# Shaping an antibody Fv against a Bacteroides lipoprotein

Target, a Bacteroides lipoprotein: MKICLLIIFVLLTSCNQKTQNSSSTTVEDKKEMYRNDIASYVIFEKEMNPSNGHLIFEGKAYYIKNTTEYTIDVVEIQLHLNKYINNGWVKETKDITERYIKSGERREILFISKDEHIDLMDYSFINIKSKALDL

Starting Fv: VH: EVQLVESGGGLVQPGGSLRLSCATSGYTVGTRWIHWMRQAPGKGLEWVAGINPQLDVISHNQRFMDRFTISVDKSTSTAYMQMNSLRAEDTAVYYCARKRYVQDPGGLKESFVWGQGTLVTVSS VL: DIQMTQSPSSLSASVGDRVTITCRASQDISKYLNWYQQKPGKAPKLLIYYADNLQSGVPSRFSGSGSGTDYTLTISSLQPEDFATYYCQQYLDNPLTFGQGTKVEIK

Predicted starting complex, target first:
Amino acid sequence: MKICLLIIFVLLTSCNQKTQNSSSTTVEDKKEMYRNDIASYVIFEKEMNPSNGHLIFEGKAYYIKNTTEYTIDVVEIQLHLNKYINNGWVKETKDITERYIKSGERREILFISKDEHIDLMDYSFINIKSKALDL
Amino acid sequence: EVQLVESGGGLVQPGGSLRLSCATSGYTVGTRWIHWMRQAPGKGLEWVAGINPQLDVISHNQRFMDRFTISVDKSTSTAYMQMNSLRAEDTAVYYCARKRYVQDPGGLKESFVWGQGTLVTVSS
Amino acid sequence: DIQMTQSPSSLSASVGDRVTITCRASQDISKYLNWYQQKPGKAPKLLIYYADNLQSGVPSRFSGSGSGTDYTLTISSLQPEDFATYYCQQYLDNPLTFGQGTKVEIK
Repeated sequence: MKICLLIIFVLLTSCNQKTQNSSSTTVEDKKEMYRNDIASYVIFEKEMNPSNGHLIFEGKAYYIKNTTEYTIDVVEIQLHLNKYINNGWVKETKDITERYIKSGERREILFISKDEHIDLMDYSFINIKSKALDL
Repeated sequence: EVQLVESGGGLVQPGGSLRLSCATSGYTVGTRWIHWMRQAPGKGLEWVAGINPQLDVISHNQRFMDRFTISVDKSTSTAYMQMNSLRAEDTAVYYCARKRYVQDPGGLKESFVWGQGTLVTVSS
Repeated sequence: DIQMTQSPSSLSASVGDRVTITCRASQDISKYLNWYQQKPGKAPKLLIYYADNLQSGVPSRFSGSGSGTDYTLTISSLQPEDFATYYCQQYLDNPLTFGQGTKVEIK
């Protein structure tokens, strides 16, 4: 219920305008928050036995999720894998690029089936670009 | 400003136990590697353990692996290190550190934020 | 494990001197290297990250260089507040490892 009173105090005469001005200021402050630490808002999620179209459900899938309200145009990531091959563990890196990740979108970046002896041990962001955030 | 605050240090007898905490102030979404380092009096810096809660990866220095256990509460981004069977040589300042990224024209670069440290003294 | 060897272990210098400290890794660490300054009774202070990036608030007389296995910290004109112990640290791979430190003393 919005109540605008013209009479007693200026408090009630500008309820819509103050709300709009506050929202505008808050939006730019939030963009600056993302801009200053964007990597903290692109998170990795791991899912065991995923149901997202994989037939066997006995693997692990890794996703990145854009937790901001803005499109991220490019995410470049180096994956650090540990693979069991020929009776030994071998380290391997793999670079990937994901583009146009919308607000709240989760995107699969790596699937490892149950028959594979591969672990994702680490990742490093190479780059994150977003026109909406001036990145 | 993101700050790390270690706590739980103190005086303990040999064979005793302590649990160290590393609390993060500020926004904690997307916390990655959290590490524990230590420095004994008059000695250099030594890595103890690290955890990546997003990947469920824990890595320990083999010197301490059976006595020190690292964990994280993902809801508060608070890391813990349970230290058991403590010995005099475990006397040190224990620091936590959090991996972070810095944006520059050449892309993202990895860096660390360190806490101020908590002193553990193991003595009769 | 990646071994980090710092050189020299100590040095004596005067205010205004150019100081160079080196750090060698036992394998290629792809510039995943930090430099720290530590004064007695204080936590380590990050100076340089990713081999050659100056940490915010650190004076421009500090610089880092190197790639592969060989890295260098340079202080172009030593100041009184720069007398401290300096550490390199690799963070390419766990276990994270530190050089043994270089103590910079007043001459």

The site spans a helix around target Ala39 and strands carrying Phe44 and Asp122 through Ile128. CDR-H1 meets the helix, CDR-H2 sits by Phe44 and Tyr123, and CDR-H3 follows Ser124 through Ile128.

Antibody residues are labelled heavy or light and numbered sequentially along each chain; unlabelled residues belong to the target. All structures and effects here are computed predictions, not measurements. The parent sequence is the best design so far.

## CDR-H3 and the neighbouring light chain

Q: Would heavy L108T tighten or loosen the grip on the target?

A: Loosen it, by prediction. Leucine rests against Phe125, Asn127 and Ile128. Threonine keeps the backbone hydrogen bond with Ile126 and adds a bond to Ile128, but packs only against Phe125, while heavy Tyr101 loses its bond to that residue's backbone. Polar contacts seem a poor substitute for aliphatic packing here.

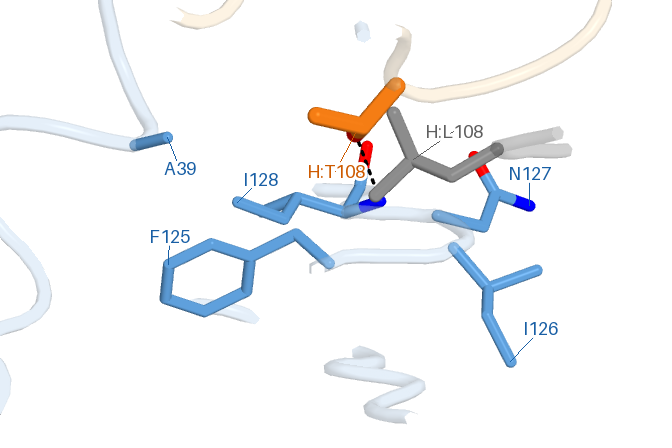
Heavy L108T, old side chain gray and new orange, with target Ala39 and Phe125 through Ile128 in blue. Only one of the repeated predictions is pictured each time, with dashes for its possible hydrogen bonds; the discussion ignores those that don't recur across predictions.

Q: Is the effect of heavy G107S on affinity positive, negative, or null?

A: Null, or nearly so, as modelled. Serine, like glycine, only grazes Ile126 and Asn127. New contacts elsewhere, including a bond from heavy Gly106 to Asn127, bring no evident benefit.

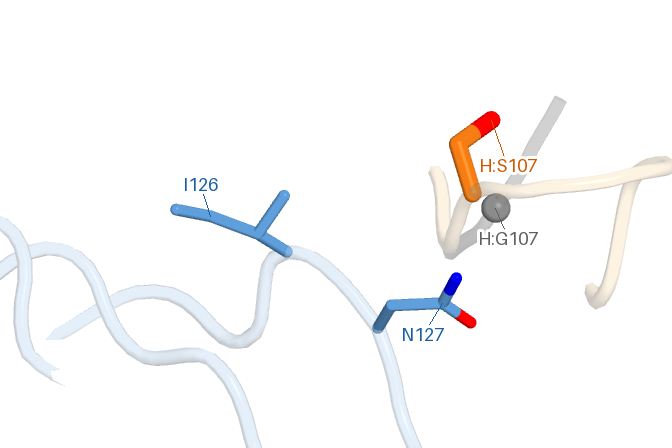
Heavy G107S beside target Ile126 and Asn127.

Q: Would dropping light N94T from the panel mean missing a better binder?

A: No, it is predicted to bind about the same. Neither side chain at this CDR-L3 position makes lasting contact with the target.

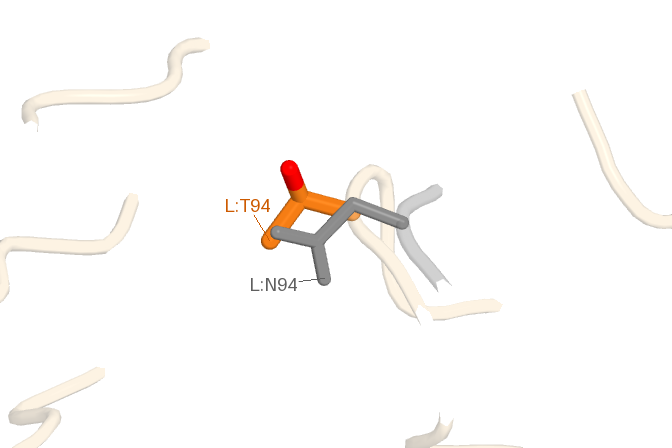
Light N94T, with no target residue near enough to draw.

Q: Would heavy Y101F + heavy L108R + light Y32D tighten or loosen the grip?

A: Loosen it, in the prediction. Phenylalanine covers more of the strand but lacks the hydroxyl to bond with Phe125. Arginine gives up leucine's packing and backbone bond, and aspartate loses tyrosine's faint contact with Gln78 and Ser124. Heavy Glu110 also stops bonding to Ser124. The arginine is a plausible cause, though it is not isolated.

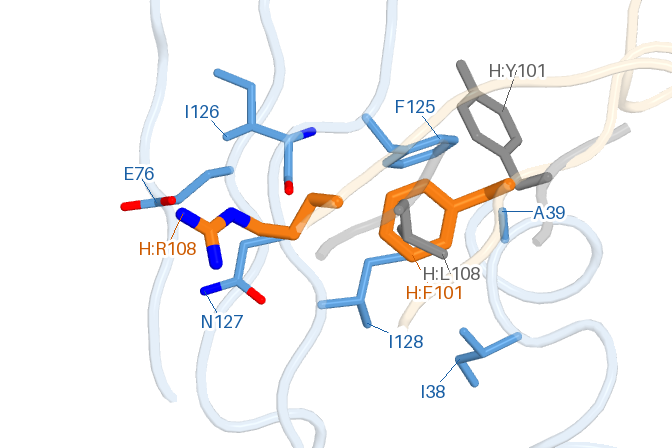
Heavy Y101F + heavy L108R near target Ala39 and Phe125 through Ile128.

## The CDR-H2 patch and the CDR-H3 strand contacts

Q: Is the effect of heavy L55T + heavy R98Y + heavy G107L positive, negative, or null?

A: Strongly negative for predicted affinity. Heavy Leu55 lies against Tyr62, Asp122 and Tyr123; threonine engages Met121 instead. The new tyrosine loses a marginal contact with Ser40, and the new leucine reaches Asn127. The antibody shifts, losing hydrogen bonds to Phe44 and Ser124. Removing a hydrophobic anchor may contribute, but any of these mutations could share the blame.

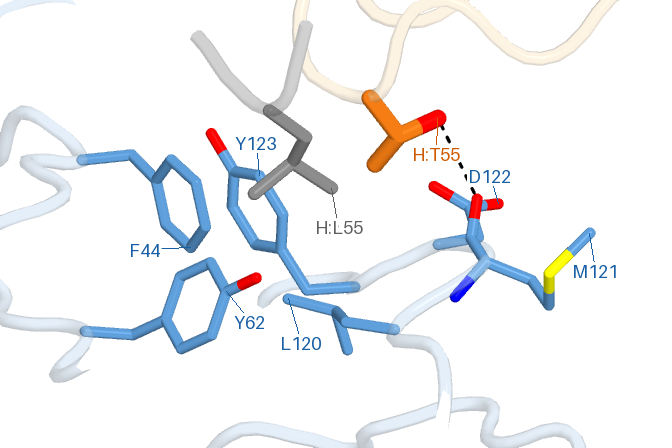
Heavy L55T among target Phe44, Tyr62 and Leu120 through Tyr123.

Q: If we skip heavy V29I + heavy L108I + heavy E110M, do we miss a better binder?

A: No, predicted binding declines. Heavy Ile108 preserves leucine's contacts, and heavy Ile29 loses only glancing ones. Methionine, however, gives up glutamate's hydrogen bond to Ser124. Leaving that serine without a replacement partner may be the cost.

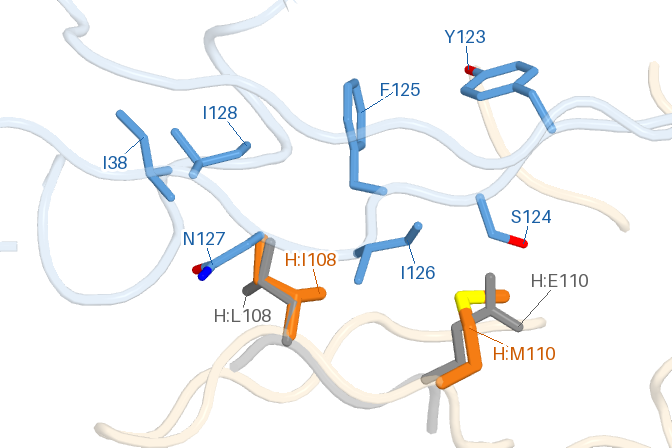
Heavy L108I + heavy E110M along target Tyr123 through Ile128.

Q: Would heavy G30I + heavy L55I + heavy L108I tighten or loosen the grip?

A: Neither, likely; computed binding is about level. Heavy Ile55 nestles among Phe44, Tyr62, Leu120 and Tyr123, heavy Ile108 retains the strand contacts, and heavy Ile30 finds no steady partner. Although heavy Tyr101 loses its bond to Phe125, isoleucine appears an acceptable stand-in for both leucines.

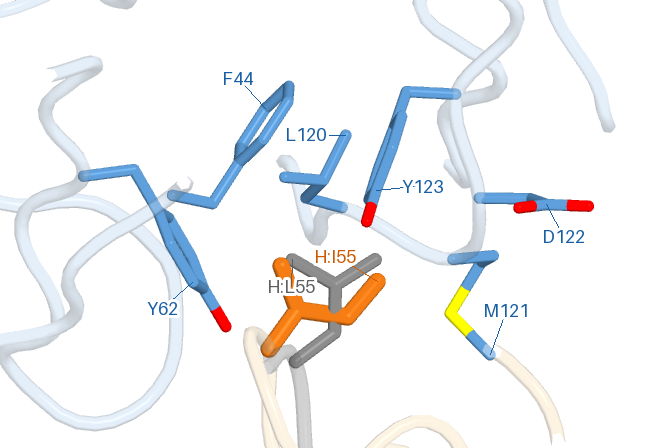
Heavy L55I with target Phe44, Tyr62, Leu120 and Tyr123.

Q: Is the effect of heavy G107P + heavy L108Y + light Y32L positive, negative, or null?

A: Negative, as modelled. The bulky tyrosine lies over Ser124 through Ile126, abandoning Asn127, Ile128 and the backbone bond. Proline only skims Ile126, and light Leu32 has no stable contact. Hydrogen bonds to Phe125 and Ser124 also vanish. A new salt bridge from heavy Arg98 to Asp37 apparently cannot offset the disturbance along the strand.

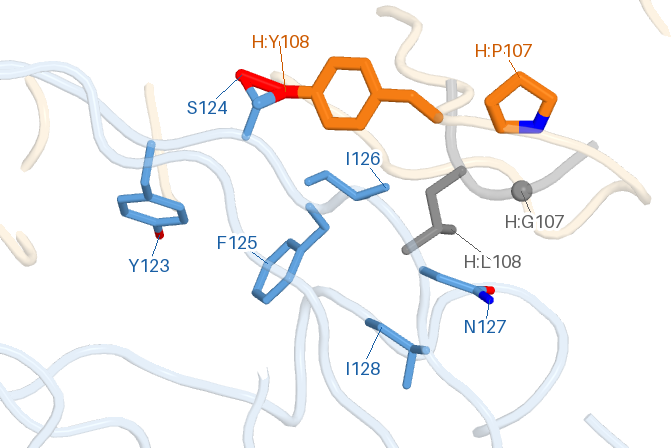
Heavy G107P + heavy L108Y beside target Tyr123 through Ile128.

Q: Would leaving out heavy G107P, tried alone, mean missing a better binder?

A: No, this mutant is expected to bind more weakly. It loses only a faint touch on Asn127, while heavy Gly30 and heavy Arg98 gain bonds to Ser40, so the contacts do not explain the decline. Proline may restrict a backbone shape that glycine and serine allow.

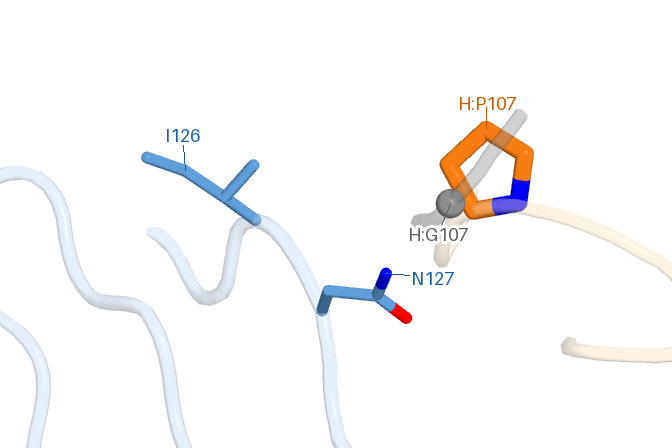
Heavy G107P next to target Ile126 and Asn127.

Q: Would heavy L55G tighten or loosen the grip?

A: Loosen it, by prediction. Without a side chain, the packing against Tyr62, Asp122 and Tyr123 disappears. The antibody moves, and heavy Gln54 loses its bonds to Phe44 and Tyr123. This single mutation suggests that hydrophobic bulk here helps seat CDR-H2.

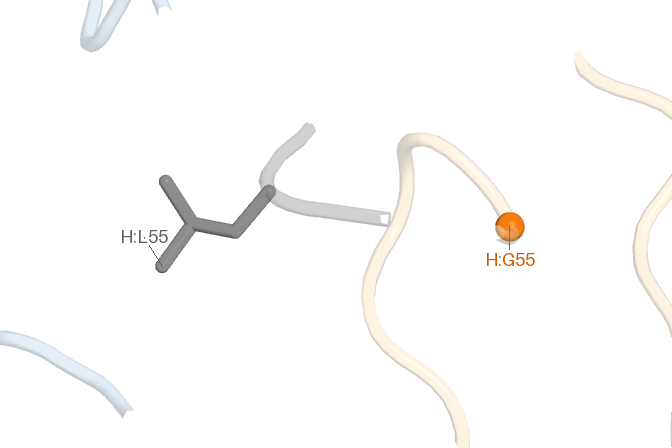
Heavy L55G, with the old binder laid onto the new pose and no target residue near enough to draw.

## Side chains around the target strands

Q: Is the effect of heavy Q103Y + light Y32E + light D93I positive, negative, or null?

A: Negative for computed affinity. Heavy Tyr103 stays at the fringe near Asn127, Ile128 and Leu135, light Glu32 loses tyrosine's slight contacts, and light Ile93 cannot keep aspartate's salt bridge with Lys91. The lost charge pair might matter, but its share cannot be separated.

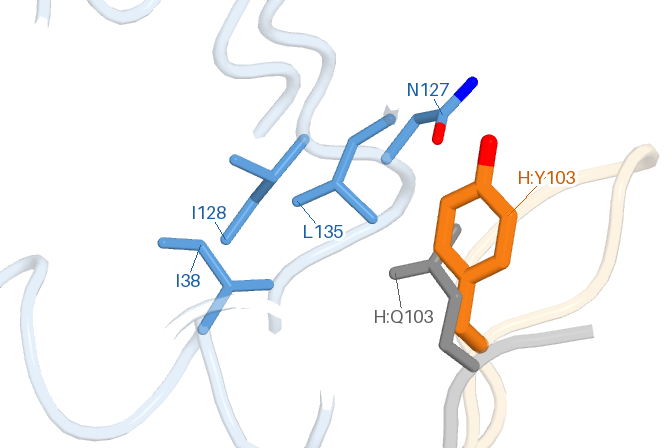
Heavy Q103Y near target Ile38, Asn127, Ile128 and Leu135.

Q: Would dropping heavy E110Q mean missing a better binder?

A: No, predicted binding is about the same. Glutamine keeps the hydrogen bond to Ser124, suggesting that the negative charge is dispensable.

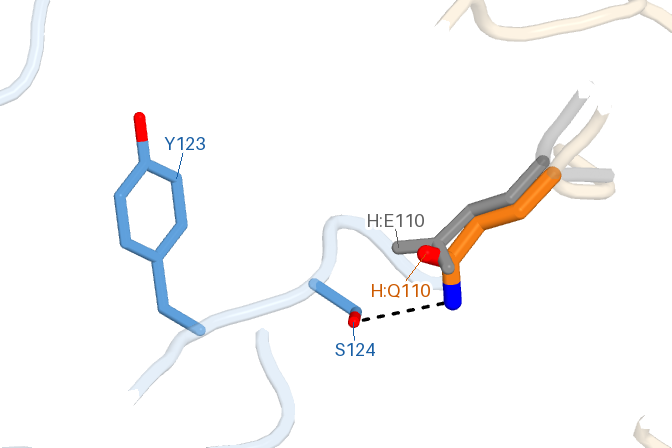
Heavy E110Q beside target Tyr123 and Ser124.

Q: Would heavy Q54E tighten or loosen the grip?

A: Tighten it, as modelled, and this mutant replaces the starting Fv as the parent sequence. Glutamate keeps glutamine's packing against Phe44 and its hydrogen bonds to the Phe44 backbone and Tyr123, and now also leans on Tyr123. A carboxylate is a strong hydrogen-bond acceptor, which, with the added packing, may explain the gain.

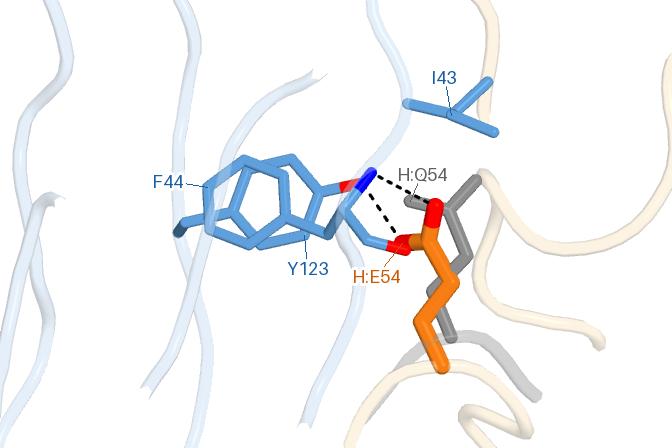
Heavy Q54E with target Ile43, Phe44 and Tyr123.

Q: Is the effect of heavy Y101F + heavy L108I + light L92W positive, negative, or null?

A: Positive, by prediction, and all three join the parent sequence. Phenylalanine gives up the bond to Phe125 but stays against it and Ala39, trading Ser124 for Tyr123. Isoleucine keeps Asn127 and Ile128 and adds Phe125 packing, which this parent's leucine lacks, but loses the Ile126 backbone bond. Light Trp92, like the leucine it replaces, makes no steady contact, while light Tyr32 gains a bond to Ser124. A better hydrophobic fit is plausible, though no single mutation can be credited.

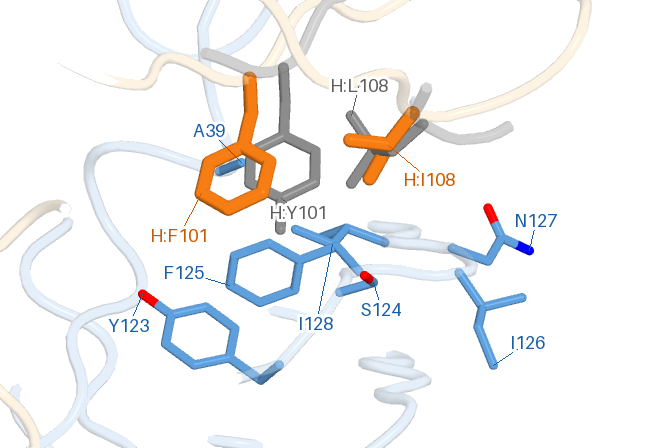
Heavy Y101F + heavy L108I against target Ala39 and Tyr123 through Ile128.

Q: If we skip heavy T31R + heavy E110P + light N94T, do we miss a better binder?

A: Yes, it is predicted to bind better, and all three mutations are kept. Arginine's longer side chain reaches Ile43, where threonine has no steady contact. Proline rests against Ser124 instead of bonding to it, and heavy Lys99 supplies a new bond there, perhaps compensating. Light Tyr32 gains a bond to Gln78, while the light Asp93 salt bridge disappears. Light N94T still makes no stable contact and is neutral alone, so the heavy mutations are the likelier contributors.

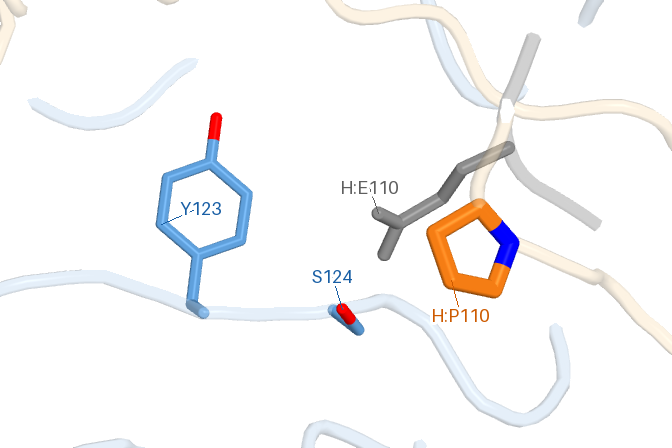
Heavy E110P beside target Tyr123 and Ser124.

## The whole interface

Best design overall: VH: EVQLVESGGGLVQPGGSLRLSCATSGYTVGRRWIHWMRQAPGKGLEWVAGINPELDVISHNQRFMDRFTISVDKSTSTAYMQMNSLRAEDTAVYYCARKRFVQDPGGIKPSFVWGQGTLVTVSS VL: DIQMTQSPSSLSASVGDRVTITCRASQDISKYLNWYQQKPGKAPKLLIYYADNLQSGVPSRFSGSGSGTDYTLTISSLQPEDFATYYCQQYWDTPLTFGQGTKVEIK

It carries heavy T31R + Q54E + Y101F + L108I + E110P and light L92W + N94T, and is predicted to bind far better than the start. In its confidently modelled interface, heavy Ile108 has the Ile126 backbone bond, heavy Lys99 forms a salt bridge with Asp122, and light Trp92 lies against His80, Lys91 and Thr93.

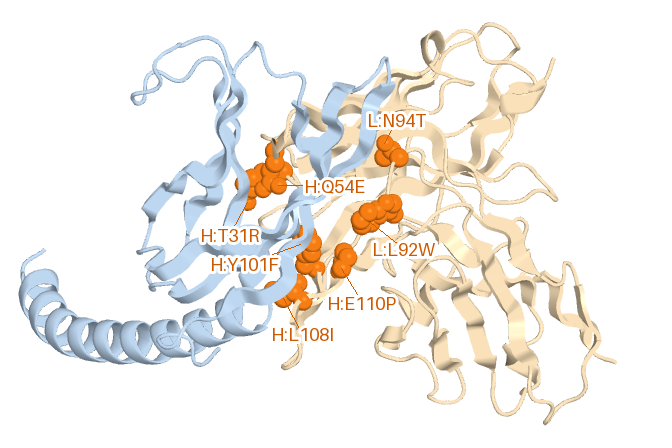
The final complex, target pale blue and binder pale orange, with side chains changed from the start as orange spheres.

The predictions favor leucine or isoleucine at heavy 55, by Tyr62, and at heavy 108, along Phe125 through Ile128. They prefer glutamate at heavy 54, facing Phe44 and Tyr123, and retain an aromatic ring at heavy 101. Heavy Tyr27, heavy Arg32 and heavy Trp33 also carry the interface, though they are never varied. The better designs all give Ser124 a hydrogen-bond partner, which need not be heavy 110.

The predictions argue against glycine at heavy 55, proline at heavy 107 and threonine at heavy 108. Less certainly, because the evidence comes from combined mutations, they also discourage threonine at heavy 55, arginine or tyrosine at heavy 108, and replacing light Tyr32.